User: What is the target, and where does the binder sit on it?

Model: It is a DUF6966 domain-containing protein from Vibrio, possibly just one domain of it. The site is mostly loop, bordered by helix. The structures and binding changes discussed here are a computational model's predictions, not observations.

User: Here is the target: MKNISSIVSEMIELLETYGYFDWAKALKSNVSYMSDSPTEAKSRIVSMYGGMGSLNDIVLHQNGVPNLKDNLRFSELRSELYNICIK
And the starting 63-residue minibinder: SIQERLARLSEAAVRTGRERYEERVRSSADPERAGRLSPPRQEQIIRAEAGRIALAELERELQ

In silico complex, binder last:
């Protein structure tokens, strides 16, 4: 089982590679609470998963085309992160 | 190539993606707020719906 820090780091790399810099910044900000307030960090991260235009609506596109491998990986990481945060 | 196939599947799915986006707005708990997204943001979601359809279709083809 990977920890939150490792999962989030990999998600941030993918988001930045595809130009989703605001999302990467939001994840960095929210995960930074893990040392001092794990409950708050997890709550902030979970709040990113709801609603239209949320983290769940991200499909990684390069030049208008989705990338198969990176989207499969991002989907795995996104699901793992959610499951850790709601536990 | 896989990526060329995905490009074609994604473009073919744009109309369906738009229909799915519009259904999500209609079934939202607050449709008025959901419908206030800027046009660029709406297009981003529509393209994401189309991309999701394309990825799912390709995954089925590879099985």
């Amino acid at each position: 089982m990977k920890n939150i820090s490792s999962i989030v780091s990999e998600m941030i790399e993918l988001l930045e590679t595809y130009g989703y810099f605001d999302w990467a910044k939001a994840l960095k900000s929210n995960v930074s609470y893990m040392s001092d307030s794990p409950t708050e960090a997890k709550s902030r991260i979970v709040s990113m998963y709801g609603g239209m235009g949320s983290l769940n609506d991200i499909v990684l596109h390069q030049n208008g085309v989705p990338n198969l491998k990176d989207n499969l990986r991002f989907s795995e990481l996104r699901s793992e992160l959610y499951n850790i945060c709601i536990k | 190539s896989i990526q060329e196939r995905l490009a074609r599947l994604s473009e073919a799915a744009v109309r369906t993606g738009r229909e799915r986006y519009e259904e999500r707005v209609r079934s939202s708990a607050d449709p008025e707020r959901a419908g206030r997204l800027s046009p660029p943001r709406q297009e981003q979601i529509i393209r994401a719906e189309a991309g999701r359809i394309a990825l799912a279709e390709l995954e089925r083809e590879l099985q």
How do they meet?

Model: The binder mainly uses helices 1 and 3. Its Y21, R24, V25, L37 and I45 gather around target M52, while its R24 and R52 form salt bridges with target D57. Binder A48 rests on target V59, and binder Q3, L6 and L55 meet target P66 and L68. Each mutant is compared with the reference, the best design so far, and substitutions are always in the binder.

User: What does Q44R do?

Model: Q44, in helix 3, only grazes target Y20. By the model, the mutant is about as likely to bind as the reference, which stays. Arginine also just brushes Y20, so its charge seems to find no use.

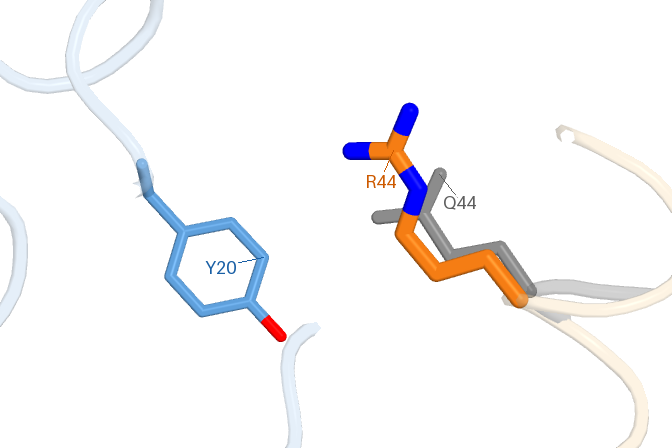
Q44R beside target Y20, with the old side chain gray, the new one orange and target residues blue. In every panel, a dashed line is a polar contact in that particular model; a bond that most other predictions lack is treated as absent in the text.

User: What about L6M with R52I?

Model: L6, in helix 1, lies against target P66 and L68, and R52, in helix 3, pairs with target D57. The pair is computed to be strongly unfavorable and is dropped. The mutant cannot be placed reliably. Isoleucine cannot form a salt bridge, a plausible cause, but L6M may contribute too.

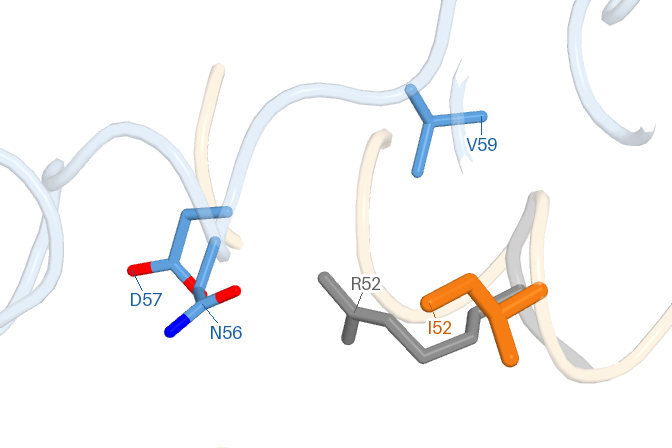
R52I near target N56, D57 and V59, with the mutant laid onto the earlier design's pose.

User: And I45H together with A48R?

Model: In helix 3, I45 touches target M52 and G53, and A48 touches target V59. This mutant is far less likely to bind, by the model, so the reference holds. Its pose is uncertain. Both substitutions put larger, polar groups at nonpolar contacts, and either could be responsible.

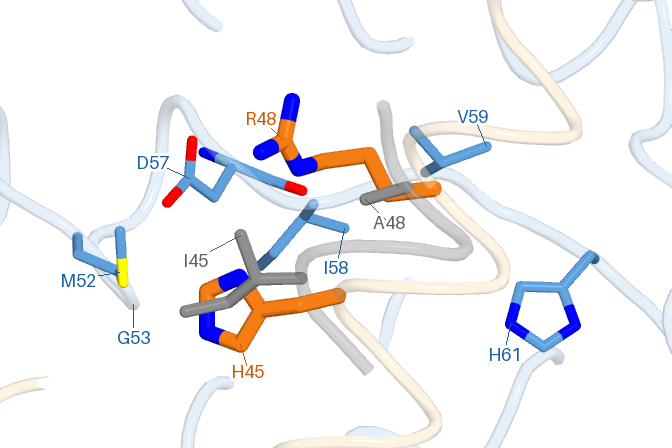
A48R and I45H with target M52, G53, D57, I58, V59 and H61.

User: How does I45F fare?

Model: It replaces that same isoleucine against target M52 and G53. The substitution is computed to be unfavorable and is not kept. No dependable pose emerges. Phenylalanine is still hydrophobic, so the trouble may be the size or shape of its ring.

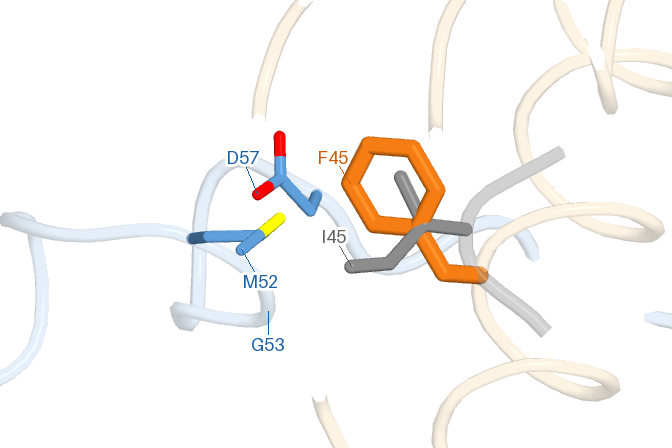
I45F with target M52, G53 and D57.

User: What happens with E59R?

Model: Binder E59, in helix 3, has no lasting contact with the target. The model finds the charge reversal essentially neutral, and the reference is unchanged. Arginine reaches target L72, but this peripheral contact apparently adds little.

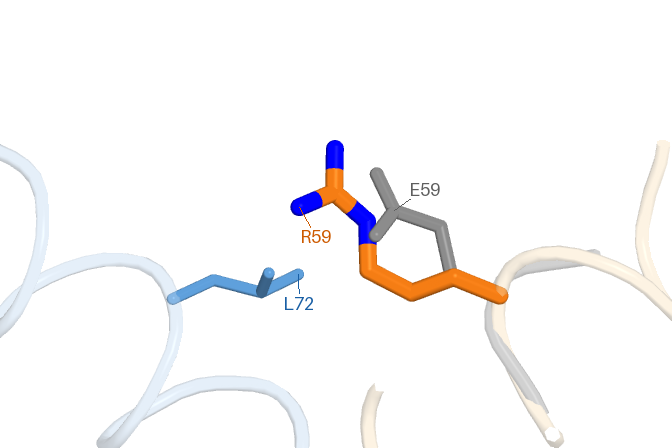
E59R beside target L72.

User: And R52F?

Model: R52 supplies a salt bridge to target D57. With phenylalanine there, the model makes binding less likely, so arginine stays. The ring lies against target D57 and V59, but nonpolar contact probably cannot make up for losing the charge pair.

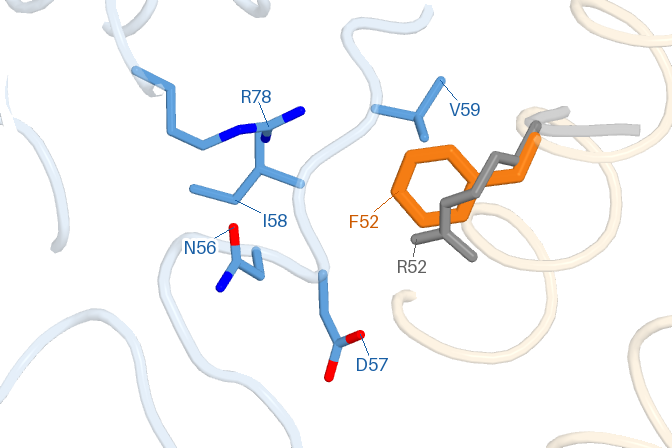
R52F with target N56, D57, I58, V59 and R78.

User: Suppose Q44R is combined with L55I?

Model: Q44 skims target Y20, while L55, in helix 3, touches target P66, L68 and N71. This mutant is more likely to bind, by the model, and becomes the reference with both substitutions. R44 has no persistent contact, and I55 keeps L68 and N71 but loses P66. Since Q44R alone is neutral, the gain seems to involve L55I or the pairing, though the contacts do not explain it.

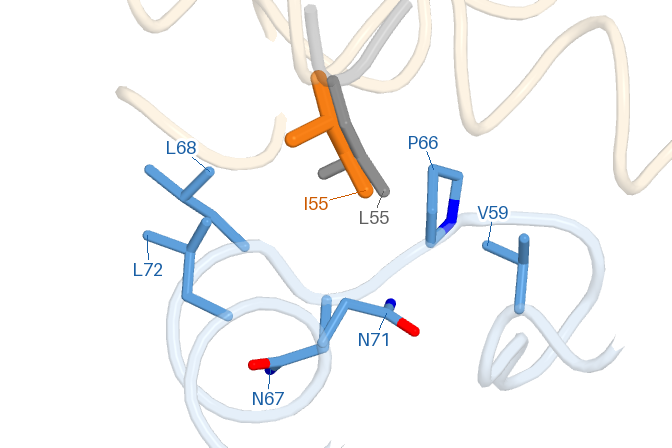
L55I with target V59, P66, N67, L68, N71 and L72.

User: What does G51F do?

Model: Binder G51, in helix 3, makes only glancing contact with target V59, H61 and P66. The substitution is computed to be strongly favorable and is carried forward. The ring settles against target V59, P66 and N71, probably filling space that glycine leaves empty and burying nonpolar surface. Phenylalanine also suits a helix better than glycine does. Elsewhere, binder A48 gains contact with target D57, while binder A7 eases off target V65 and I55 leaves target N71.

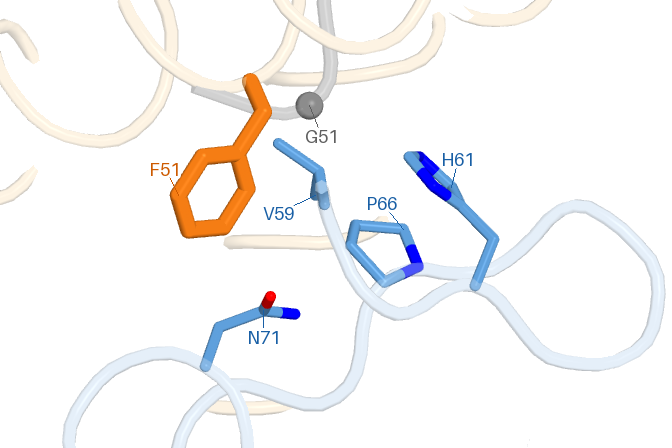
G51F with target V59, H61, P66 and N71.

User: How about R47T with F51Y?

Model: R47, in helix 3, leans on target H61, and F51 sits against target V59, P66 and N71. By the model, binding becomes much less likely, and neither substitution is kept. There is no trustworthy pose. Tyrosine's hydroxyl might be awkward to bury, or the shorter threonine might lose H61; this mutant cannot separate the two.

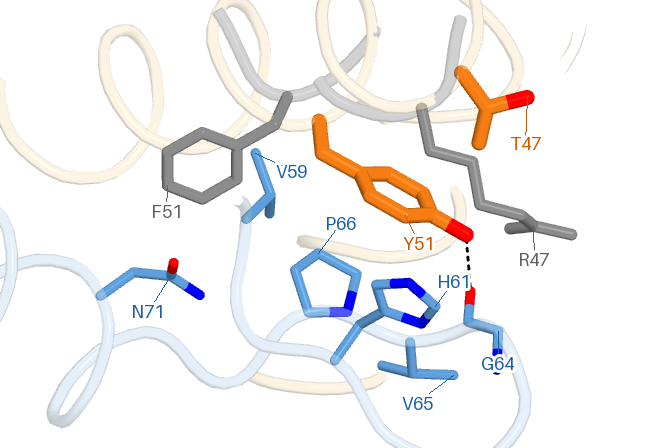
F51Y and R47T with target V59, H61, G64, V65, P66 and N71.

User: What about A48R by itself?

Model: A48 now touches target D57 and V59. The computed effect is highly unfavorable, so alanine remains. Arginine keeps those contacts and hydrogen-bonds to the backbone of target N56, but its positive charge comes close to target R78. Binder R52 loses its own hydrogen bond to that backbone, and binder I2 loses target L68, although R44 gains contacts with target G53, D57 and I58. Repulsion and crowding probably outweigh the additions.

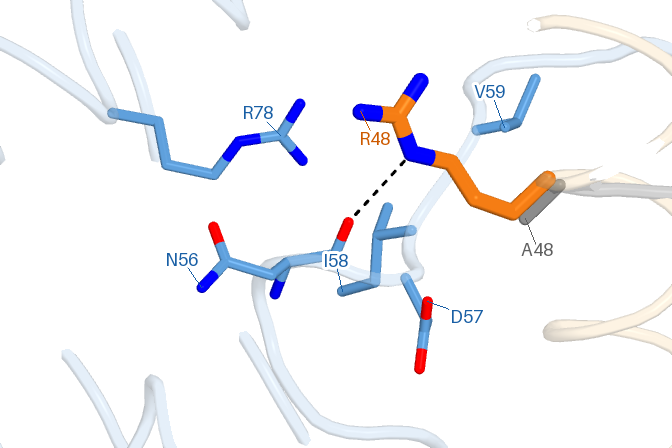
A48R with target N56, D57, I58, V59 and R78.

User: And R41K?

Model: R41, in helix 3, makes no stable contact with the target. The predicted likelihood of binding hardly moves, and the reference stands. Lysine makes none either, and it preserves the charge, which probably explains the indifference.

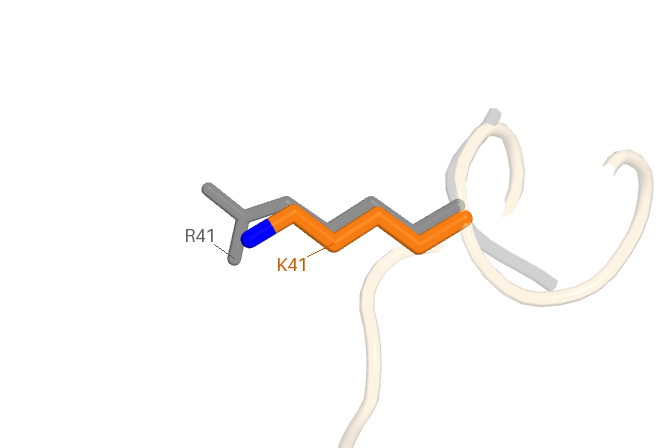
R41K, with no target residue close enough to be drawn.

User: What does A48G do?

Model: It removes the methyl group that meets target D57 and V59. The mutant is much less likely to bind, by the model, and is set aside. Glycine only brushes target V59 and H61. Binder R52 loses its hydrogen bond to target N56, and binder L58 loses target L68. Glycine may leave a gap and loosen the helix. Together with A48R, this suggests a space fitted to alanine.

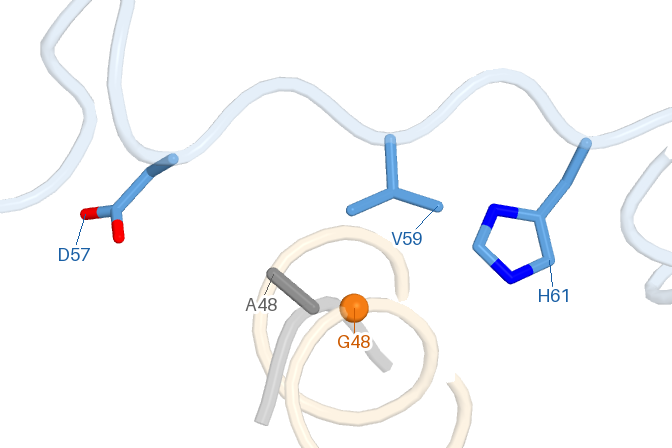
A48G with target D57, V59 and H61.

User: And A48G alongside F51Q?

Model: In the reference, A48 meets target D57 and V59, and F51 meets target V59, P66 and N71. The combination is computed to be very unfavorable, leaving the reference in place. G48 scarcely reaches V59. Q51 touches target V59, H61 and P66 and hydrogen-bonds to the backbone of target G64, while binder S10 loses P66. A48G alone already brings a large predicted loss, so glutamine's own effect is unclear, beyond failing to rescue it.

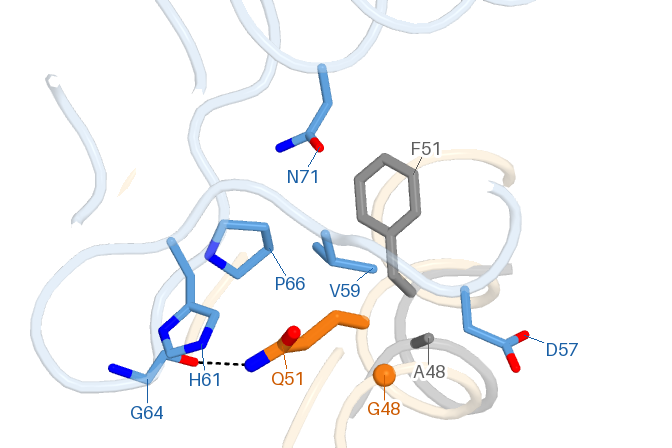
F51Q and A48G with target D57, V59, H61, G64, P66 and N71.

User: What happens with I55L?

Model: This restores the starting residue where I55 now only skims target L68. The model makes the mutant more likely to bind, and it becomes the reference. Leucine lightly touches target L68 and L72, and binder I2 loses L68, so the contacts offer little explanation. Isoleucine is part of the earlier gain when position 51 is glycine, so the preference here may depend on that neighbor, one helical turn away.

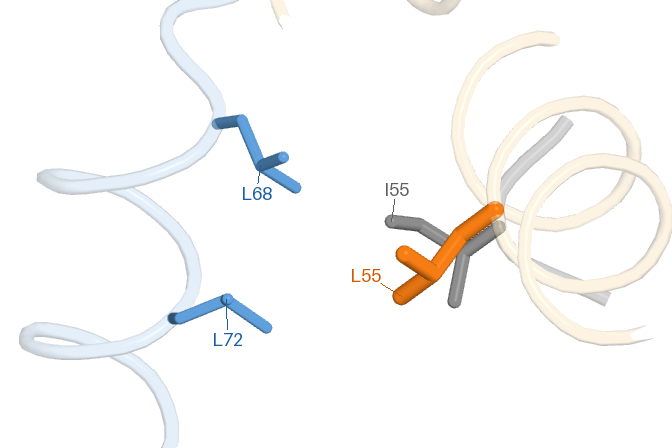
I55L with target L68 and L72.

User: How does R52V fare?

Model: R52 bridges to target D57 and hydrogen-bonds to the backbone of target N56. Valine is computed to be strongly unfavorable and is not adopted. The pose is unresolved, but a short nonpolar side chain can make neither interaction. That inference also fits the mutants with isoleucine and phenylalanine here.

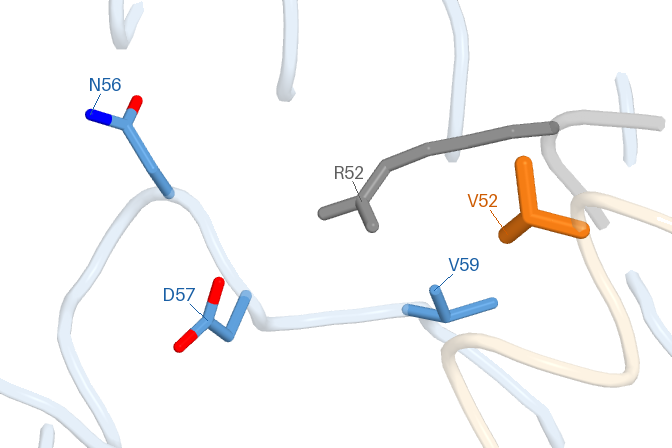
R52V with target N56, D57 and V59.

User: What about A7I with R24K?

Model: Both are in helix 1, where A7 grazes target V65 and R24 lies against target M52 while pairing with target D57. This mutant is less likely to bind, by the model, so both are dropped. I7 makes fuller contact with V65, and K24 keeps M52 but loses the salt bridge. Binder V25 gains M52, and binder S10 loses target P66. The missing bridge is a plausible cause, though the bulkier I7 may share responsibility.

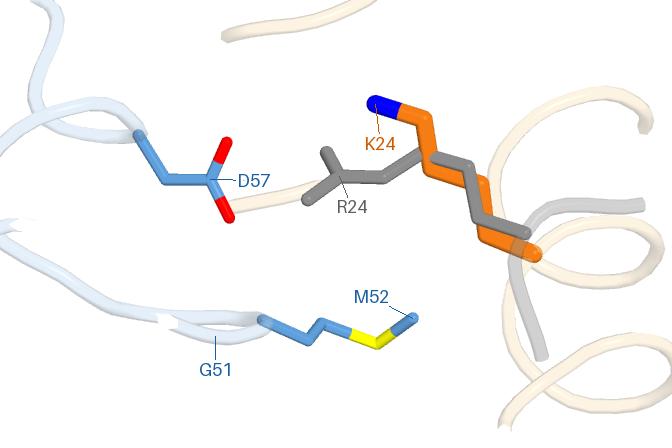
R24K with target G51, M52 and D57.

User: Which design is best overall?

Model: It is the one left by I55L: SIQERLARLSEAAVRTGRERYEERVRSSADPERAGRLSPPRQERIIRAEAFRIALAELERELQ
It differs from the start only by Q44R and G51F. By the model it is far more likely to bind, and its interface is predicted with confidence. R44 now rests on target Y20, but G51F is the substitution with a large computed gain of its own.

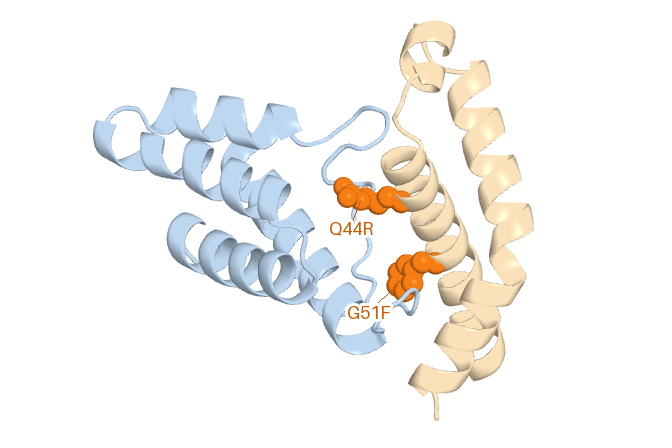
The final complex, with the target pale blue, the binder pale orange and side chains that differ from the start as orange spheres.

User: So what does this target want from a binder?

Model: The predictions favor a helix that combines close nonpolar fit with positive charge at target D57. At binder position 51 they favor phenylalanine, against target V59, P66 and N71. At 48 they favor alanine over both glycine and arginine, and at 45 isoleucine over phenylalanine, beside target M52 and G53. Arginine at 52 serves both D57 and the N56 backbone. Arginine at 24 also pairs with D57, though it is never changed alone. With F51 present, leucine is preferred to isoleucine at 55.

Binder Y21 against target M52, and binder Q3, L6 and S10 along target P66 and L68, complete the modelled interface, but their individual importance is untested. The changes at binder positions 41 and 59 matter little. The predictions argue against nonpolar replacements for R52, a long positive side chain at 48 near target R78, and assuming that an added contact means better binding.